# Side-chain edits in a nanobody directed at an ABM domain-containing protein

The target is an ABM domain-containing protein from a Chloroflexia bacterium.

Target sequence: MAVAFVRDIPGVAPEVYDAIVAQMGLDEEPPVGLIVHAAGSFGENTWREIEVWDSREAWETFYRDRIVPAVVRVLVESVLDGPPPPEPEYMDVHDLIQ

Starting nanobody, numbered sequentially like the target: QVQLQESGGGLVQPGGSLRLSCAASGSVSRVLDAGWYRQDPGKGRELVALIRILMSIEYAGSVKGRFTISRDNAKNTVYLEMSSLKPEDTAVYYCNARFLLSDGRLEDFWGQGTQVTVSS

In silico complex, binder last:
Amino acid sequence: MAVAFVRDIPGVAPEVYDAIVAQMGLDEEPPVGLIVHAAGSFGENTWREIEVWDSREAWETFYRDRIVPAVVRVLVESVLDGPPPPEPEYMDVHDLIQ
Amino acid sequence: QVQLQESGGGLVQPGGSLRLSCAASGSVSRVLDAGWYRQDPGKGRELVALIRILMSIEYAGSVKGRFTISRDNAKNTVYLEMSSLKPEDTAVYYCNARFLLSDGRLEDFWGQGTQVTVSS
């Protein structure tokens, strides 16, 4: 079942986000199971990501294998030592129109 | 080489408390994601608690509110604070952690386990 959720990450600037994405090599190895990804600044000092994936497992695999290594290569102290983001509220996707 | 060593297990009465530690030794720069797992005799290994750098802390439903996982990056150590212990918490507890090594590689390691026994 496809899943949708929102991640709100405090303190991520657009240029930091862009550097992390660049480390992932998405042109050579596209994300497996990604359906929709949108990301941008939200409110005061929050980076919001909107995610739709083929499954929660596909998302968690990408997190572990692609996102964490990229963050480590770009950032060191503030993200790695900060509190984790809130747990996403996963929603089963009933209808998807693109 | 990196090694994980669990400590803090033992025998405790129901309602008691224990603190498990999982300390890394070797060429480690920092702990990233880590978790505690437990195994009953004759059963598979089950997740107890998971702490991650970019996702929420996760607990098994049976331990929520009683156990707390934490991480001390300065000591490369992961902790499991266990309170209100019950006989069904009796198991071997294993630590698994993913590290940033001093040479820049990311690696996962398991500890060898520590016995927790809650006598009824």

All structures and binding effects described here are computed, and however plausible they seem, none has been measured.

## The CDR loops

The binder with R98W should bind the target less avidly than the starting design, which serves as the first reference. The edit replaces a flexible cation in CDR3 with a broad aromatic ring. Neither sequence can be placed on the target with confidence, so no contact explains the difference.

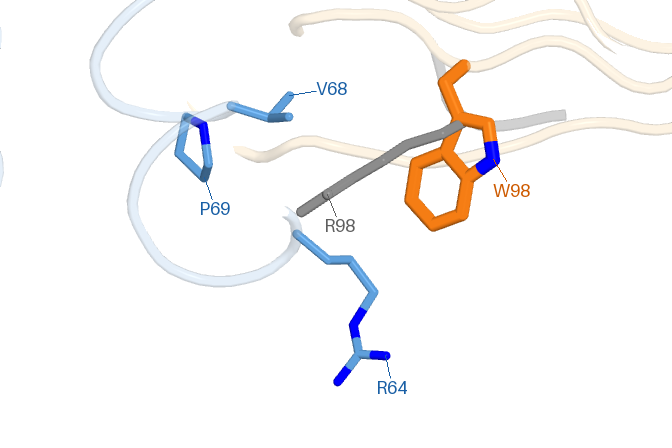
R98W near target Arg64, Val68 and Pro69, with the old side chain in gray, the new one in orange and the target's residues in blue. Only one of the repeated predictions is pictured each time, with dashes for its possible hydrogen bonds; a bond that most other predictions lack is treated as absent in the text.

With D33I, S56K and I57W installed, the nanobody is predicted to be an inferior binder. The variant removes an acid from CDR1 and adds a cation and a large ring to CDR2. Its placement remains uncertain, and the loss cannot be assigned to any one edit.

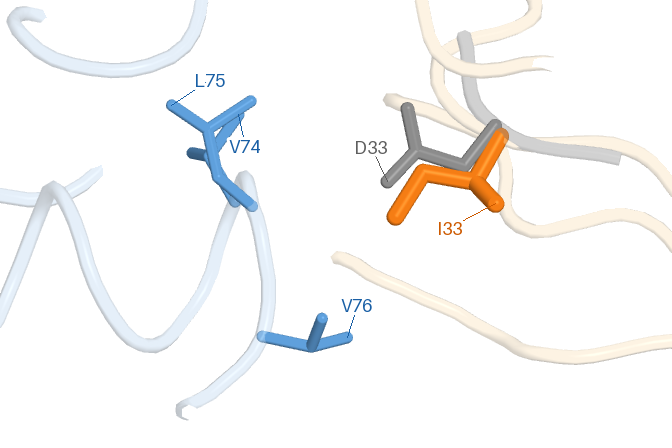
D33I near target Val74, Leu75 and Val76, with the old binder laid onto the new pose.

The L106E variant shows a loss of predicted affinity. A hydrophobic CDR3 side chain becomes an acid, which is generally costly to bury, but without a dependable model of the complex the cause stays open.

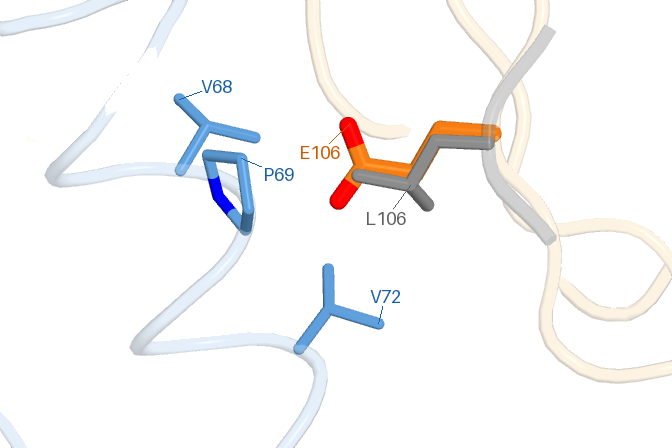
L106E near target Val68, Pro69 and Val72.

A binder carrying L100F should also hold the target less tightly than the reference. Phenylalanine keeps this CDR3 position hydrophobic while making it larger and more rigid. Again, no reliable binding geometry emerges.

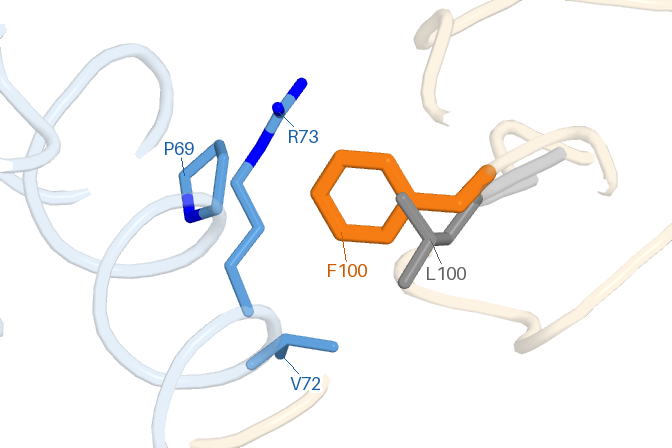
L100F near target Pro69, Val72 and Arg73, with the old binder laid onto the new pose.

With R30H in CDR1, the nanobody is expected to prove a poorer binder. Histidine is shorter than arginine and mostly uncharged at neutral pH, but the complex is too uncertain to show whether either property matters here.

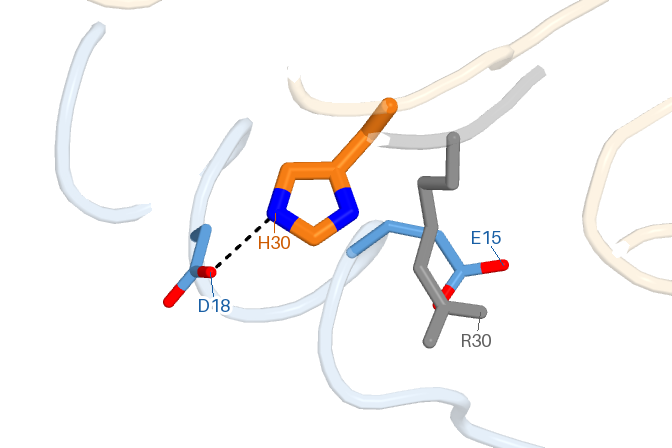
R30H near target Glu15 and Asp18, with the old binder laid onto the new pose.

The variant combining S56P, R98W and L100M brings a large gain in predicted affinity and becomes the reference. The nanobody now adopts a well-defined position. In CDR2, Pro56 rests against Pro86 and Glu87 of a proline-rich target loop. In CDR3, Trp98 lies against target Arg64, and Met100 meets the helical residues Pro69 and Val72.

Proline restrains the backbone and offers a nonpolar ring to its neighbour, tryptophan gives arginine a broad face to lie along, and methionine can adapt to an uneven hydrophobic surface. Since R98W alone was unfavorable, any benefit from it presumably depends on one or both of the accompanying edits.

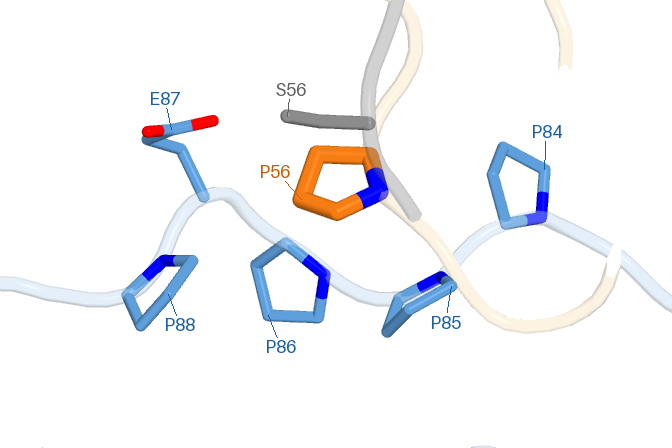
S56P beside the target loop formed by Pro84, Pro85, Pro86, Glu87 and Pro88.

## The helical surface and its charged borders

The binder with R30Y, I53V and L54I should bind far less avidly than the reference, and its placement becomes uncertain. In the reference, binder Arg30 forms salt bridges with target Glu77 and Asp81. In CDR2, Ile53 touches target Leu80 and makes a backbone hydrogen bond to Tyr63, while Leu54 touches target Val79 and makes one to Arg7. The variant removes the charge and reshapes both hydrophobic side chains, so even the conservative edits may share in the loss.

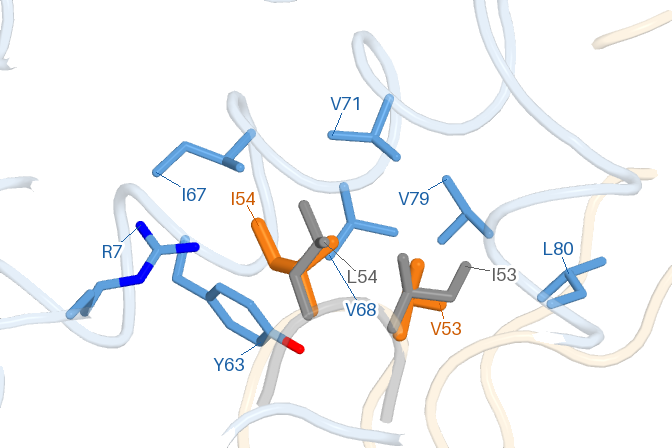
L54I and I53V among target Arg7, Tyr63, Ile67, Val68, Val71, Val79 and Leu80.

With W98H, S102P and R105E installed, the nanobody is predicted to be a much inferior binder, again without a settled pose. Of the original CDR3 residues, only Trp98 has a steady partner, target Arg64, and histidine offers it a smaller, more polar ring. However, proline at 102 could distort the loop and the charge reversal at 105 could alter its surroundings, so the loss belongs to the set.

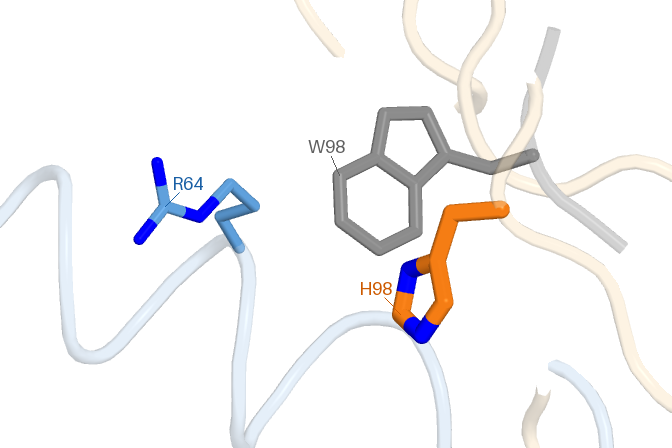
W98H beside target Arg64.

R30Y on its own gives a loss of predicted affinity. Binder Tyr30 lies against target Val76, Glu77 and Leu80 and hydrogen-bonds to Glu77, but it cannot reproduce arginine's salt bridges to Glu77 and Asp81. The whole nanobody shifts. Its Ile53 reaches target Val72 and Val79, and its Leu54 gains a backbone hydrogen bond to Tyr63. Meanwhile, binder Asp33 loses its hydrogen bond and packing with target Tyr63, and binder Arg52 loses its salt bridge to Glu60. Arg30 therefore seems to help fix the orientation on which these other contacts depend.

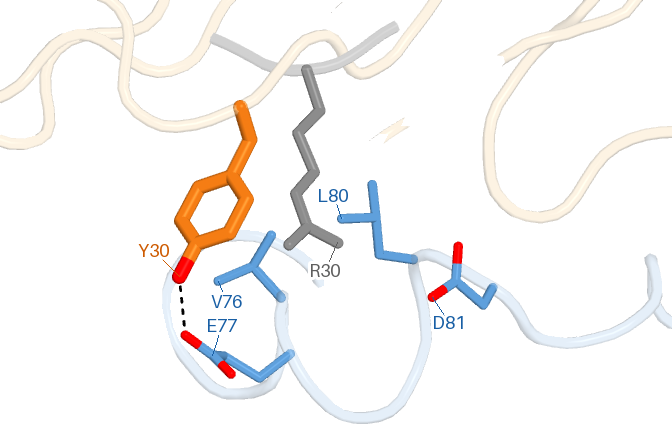
R30Y beside target Val76, Glu77, Leu80 and Asp81.

A binder carrying R30N, R52K and L54I should attach far more weakly than the reference, and it can no longer be positioned reliably. Asparagine at 30 lacks the charge and reach for the target's acidic pair. Binder Arg52 normally pairs with target Glu60 and leans on Tyr63, despite lying near the like-charged Arg64; lysine keeps the charge but lacks the flat guanidinium group. Isoleucine at 54 moves a branch next to the backbone that bonds to target Arg7. The individual costs cannot be separated.

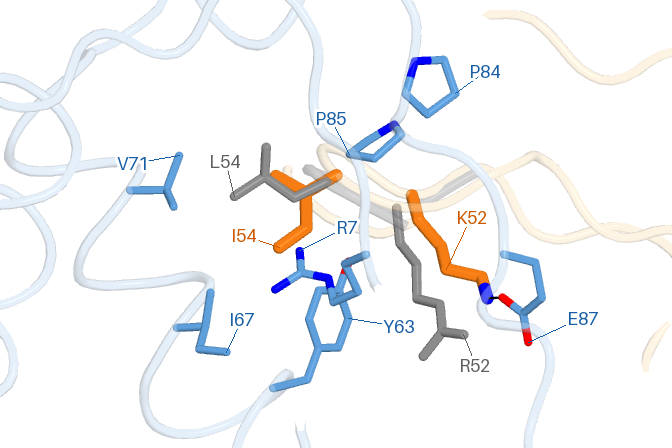
L54I and R52K near target Arg7, Tyr63, Ile67, Val71, Pro84, Pro85 and Glu87.

With M55L alone, the nanobody is expected to prove a far poorer binder, with no dependable pose. In the reference, this CDR2 methionine sits against the target's Trp59 and Tyr63. Leucine is similarly hydrophobic, so the likely difficulty is shape or polarizability. An unbranched, sulfur-containing chain can settle against aromatic rings in ways that a shorter, forked one cannot.

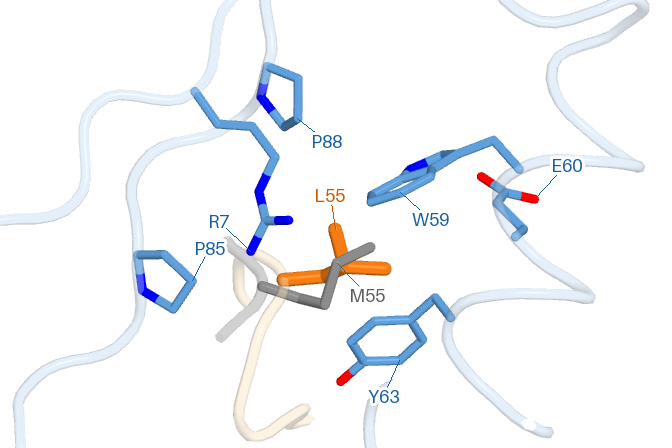
M55L among target Arg7, Trp59, Glu60, Tyr63, Pro85 and Pro88.

## CDR3 and the neighbouring loops

The R105G variant yields a gain in predicted affinity and is carried forward as the reference. Neither side chain at this CDR3 position has a persistent target contact, so the effect appears indirect. Binder Trp98 now also reaches target Val68, and Met100 reaches Leu75, while binder Ile53 loses target Leu80 and Leu106 loses Val68. Glycine may let the loop settle differently, although this exchange of contacts does not by itself explain the gain.

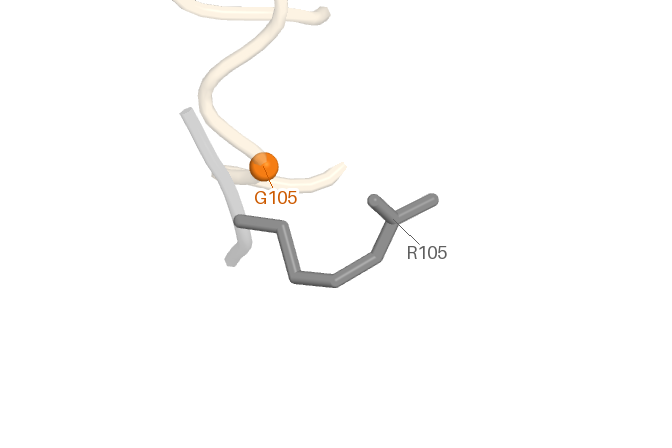
R105G, with the old binder laid onto the new pose and no target residue close enough to be drawn.

The binder with P56S, W98M and S102R should bind much less avidly than the reference. Binder Ser56 makes a backbone-to-backbone hydrogen bond with target Pro85 but gives up proline's packing against Pro86 and Glu87. Binder Met98 keeps target Arg64 but loses Val68, and Arg102 finds no steady partner.

CDR2 contacts also rearrange. Arg52 trades target Glu60 for Glu87, the backbone bond to target Tyr63 passes from Ile53 to Leu54, Ile53 gains target Val68, and Leu54 loses Val79. The new contacts evidently fail to compensate, though no single edit can be blamed.

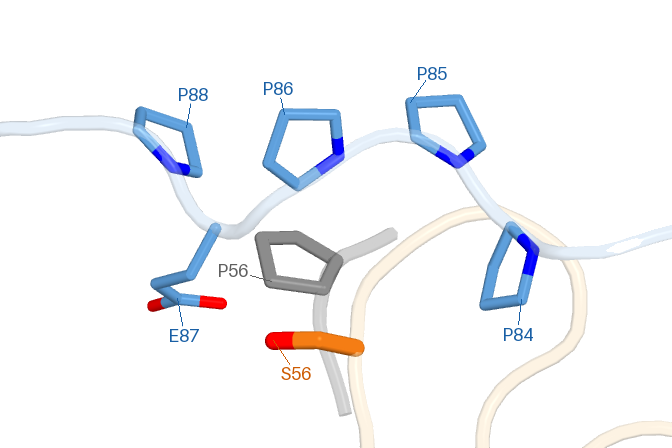
P56S beside target Pro84, Pro85, Pro86, Glu87 and Pro88.

With F99V installed, the nanobody is predicted to be a far superior binder, and this variant becomes the reference. Position 99 has no lasting contact with the target before or after the edit. The visible change lies in CDR2, where Ile53 gains target Val68 and recovers Leu80. A smaller side chain between Trp98 and Met100 may let the loops seat more closely, but the contacts account only in part for so large an effect.

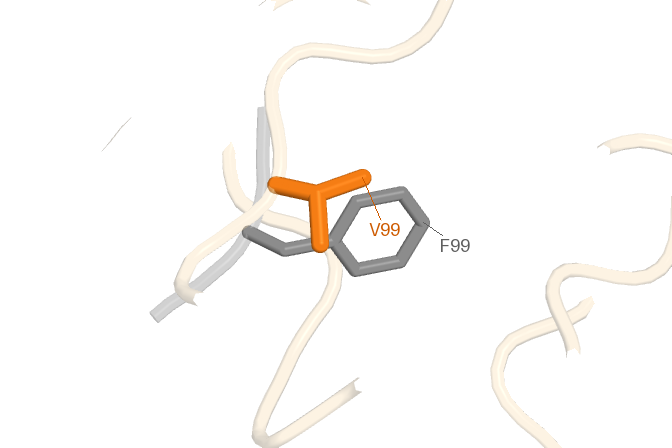
F99V, with no target residue close enough to be drawn.

The variant combining L32G, R52Y and D108W suffers a large loss of predicted affinity, and its position on the target becomes unclear. Each edit removes a feature used by the reference. Glycine takes away the CDR1 side chain that touches target Val72, tyrosine removes the charge that pairs with target Glu60, and tryptophan replaces the CDR3 acid that pairs with target Arg64. Any or all of these could be responsible.

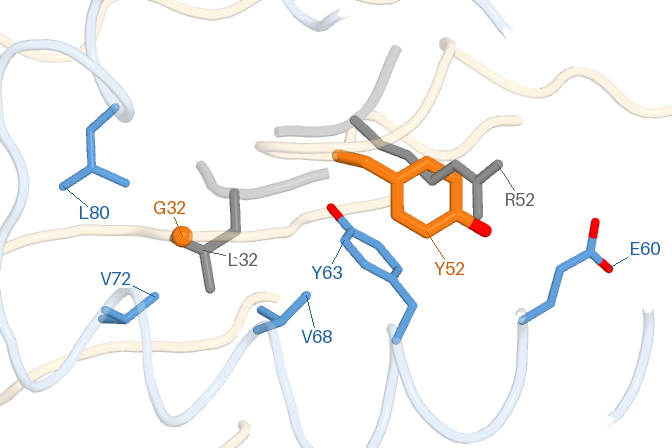
R52Y and L32G near target Glu60, Tyr63, Val68, Val72 and Leu80.

## The surface from target Arg64 to Asp81

A binder carrying D108N should hold the target far less tightly than the reference. Asparagine nearly matches aspartate in size and shape but is neutral. The salt bridge to target Arg64 disappears with nothing in its place, and binder Ile53 and Trp98 both lose target Val68. So close a substitution points to the negative charge itself, which may also keep the neighbouring hydrophobic contacts seated.

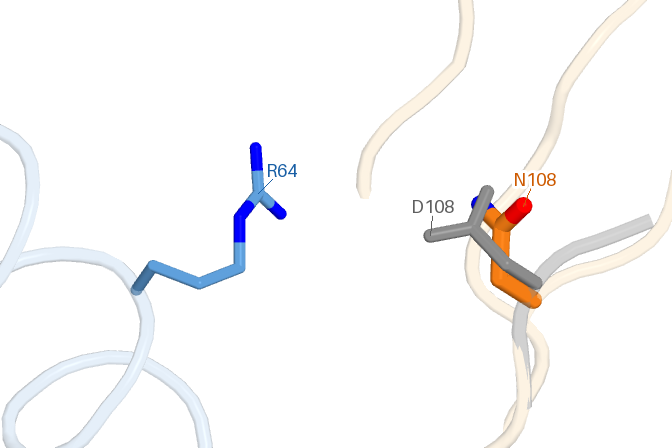
D108N beside target Arg64.

With L54M installed, the nanobody is expected to be an inferior binder. Binder Met54 preserves the backbone hydrogen bond to target Arg7 and the contact with Val79, and it extends to Ile67 and Val71. The contacts thus do not explain the loss. One possibility is that ordering the more flexible chain costs more than the added packing returns.

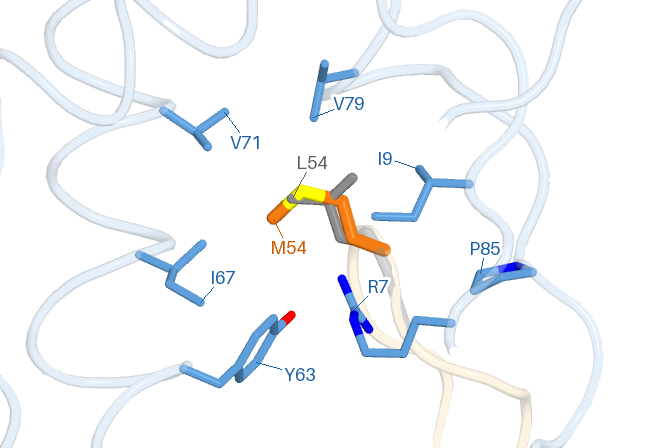
L54M among target Arg7, Ile9, Tyr63, Ile67, Val71, Val79 and Pro85.

The W98G variant shows a loss of predicted affinity. Removing the ring ends this position's contacts with target Arg64 and Val68. Binder Asp108 also loses its salt bridge to Arg64, and binder Ile53 loses target Val68 and Leu80. In this background, tryptophan appears both to cover the helix and to support the contacts around it, perhaps by holding Arg64 within reach of the acid.

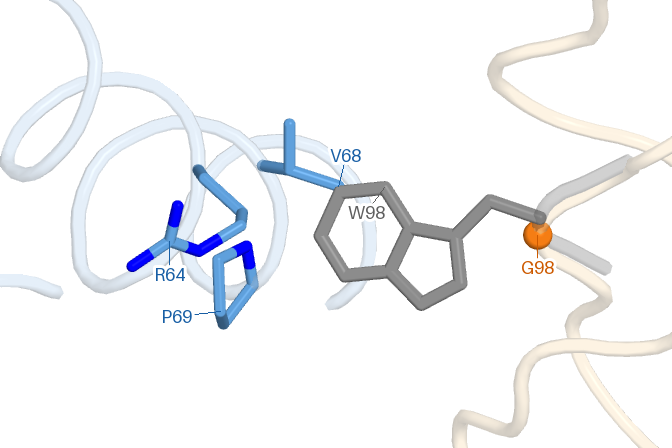
W98G near target Arg64, Val68 and Pro69.

The binder with R30Y, now made in the background containing Val99 and Gly105, should bind far less avidly than the reference. Binder Arg30 here touches target Leu80 as well as bridging Glu77 and Asp81. Tyrosine again lies against Val76, Glu77 and Leu80 and hydrogen-bonds to Glu77, and again the nanobody shifts.

Binder Ile53 gains target Val72 and Val79, but Asp33 leaves target Tyr63, and Arg52 loses target Glu60 while approaching the like-charged Arg64. The recurrence supports the inference that Arg30 anchors the orientation.

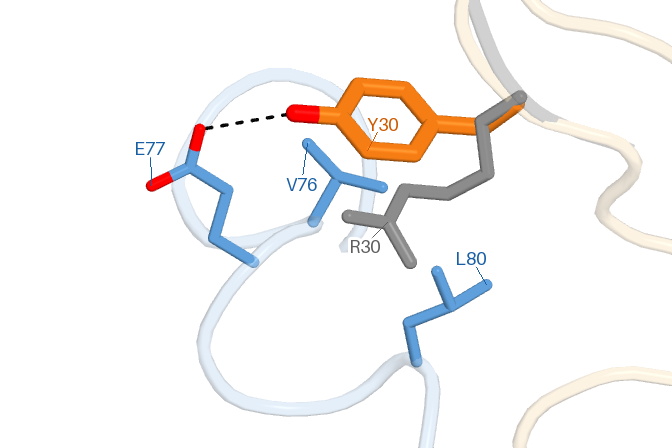
R30Y beside target Val76, Glu77 and Leu80, with the old binder laid onto the new pose.

## What the target asks of a binder

The best design carries S56P, R98W, F99V, L100M and R105G. It is predicted to bind far more strongly than the starting nanobody, through a confidently modelled interface.

Final sequence: QVQLQESGGGLVQPGGSLRLSCAASGSVSRVLDAGWYRQDPGKGRELVALIRILMPIEYAGSVKGRFTISRDNAKNTVYLEMSSLKPEDTAVYYCNAWVMLSDGGLEDFWGQGTQVTVSS

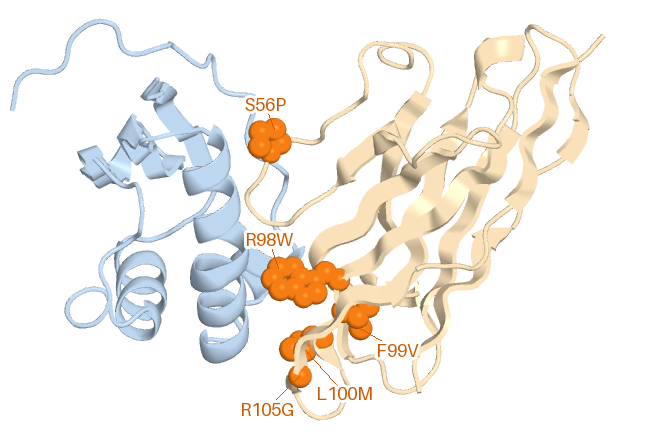
The final complex, with the target in pale blue, the binder in pale orange and the side chains that differ from the start as orange spheres.

The predictions favor complementary charges around a hydrophobic helical surface. The binder should offer arginine at 30 to target Glu77 and Asp81, and aspartate at 108 to target Arg64. Binder Arg52 pairs with target Glu60, though it was only ever changed alongside other residues. Target Tyr63 accepts packing from binder Asp33, Arg52 and Met55, with hydrogen bonds from Asp33 and the backbone of Ile53.

At the nonpolar contacts, shape appears to matter as much as hydrophobicity. The models prefer methionine at binder position 55 against target Trp59 and Tyr63, leucine at 54 against Val79, and tryptophan at 98 across Arg64 and Val68. Binder Leu32, Ile53, Met100 and Leu106 together cover target Val68, Pro69, Val72, Leu75 and Leu80, while binder Pro56 and Ile57 meet the proline-rich loop. Pro56 and Met100 arrived together with Trp98, so their separate worth is unknown. Away from direct contact, the smaller Val99 and Gly105 are favored in CDR3.

The predictions argue against neutralizing the salt bridges, trading Arg30 for an aromatic ring, stripping the side chain from Trp98, and treating leucine and methionine as interchangeable in CDR2. They also caution against judging an edit by the contacts it adds, since both Tyr30 and Met54 touch new target residues yet lower the computed affinity.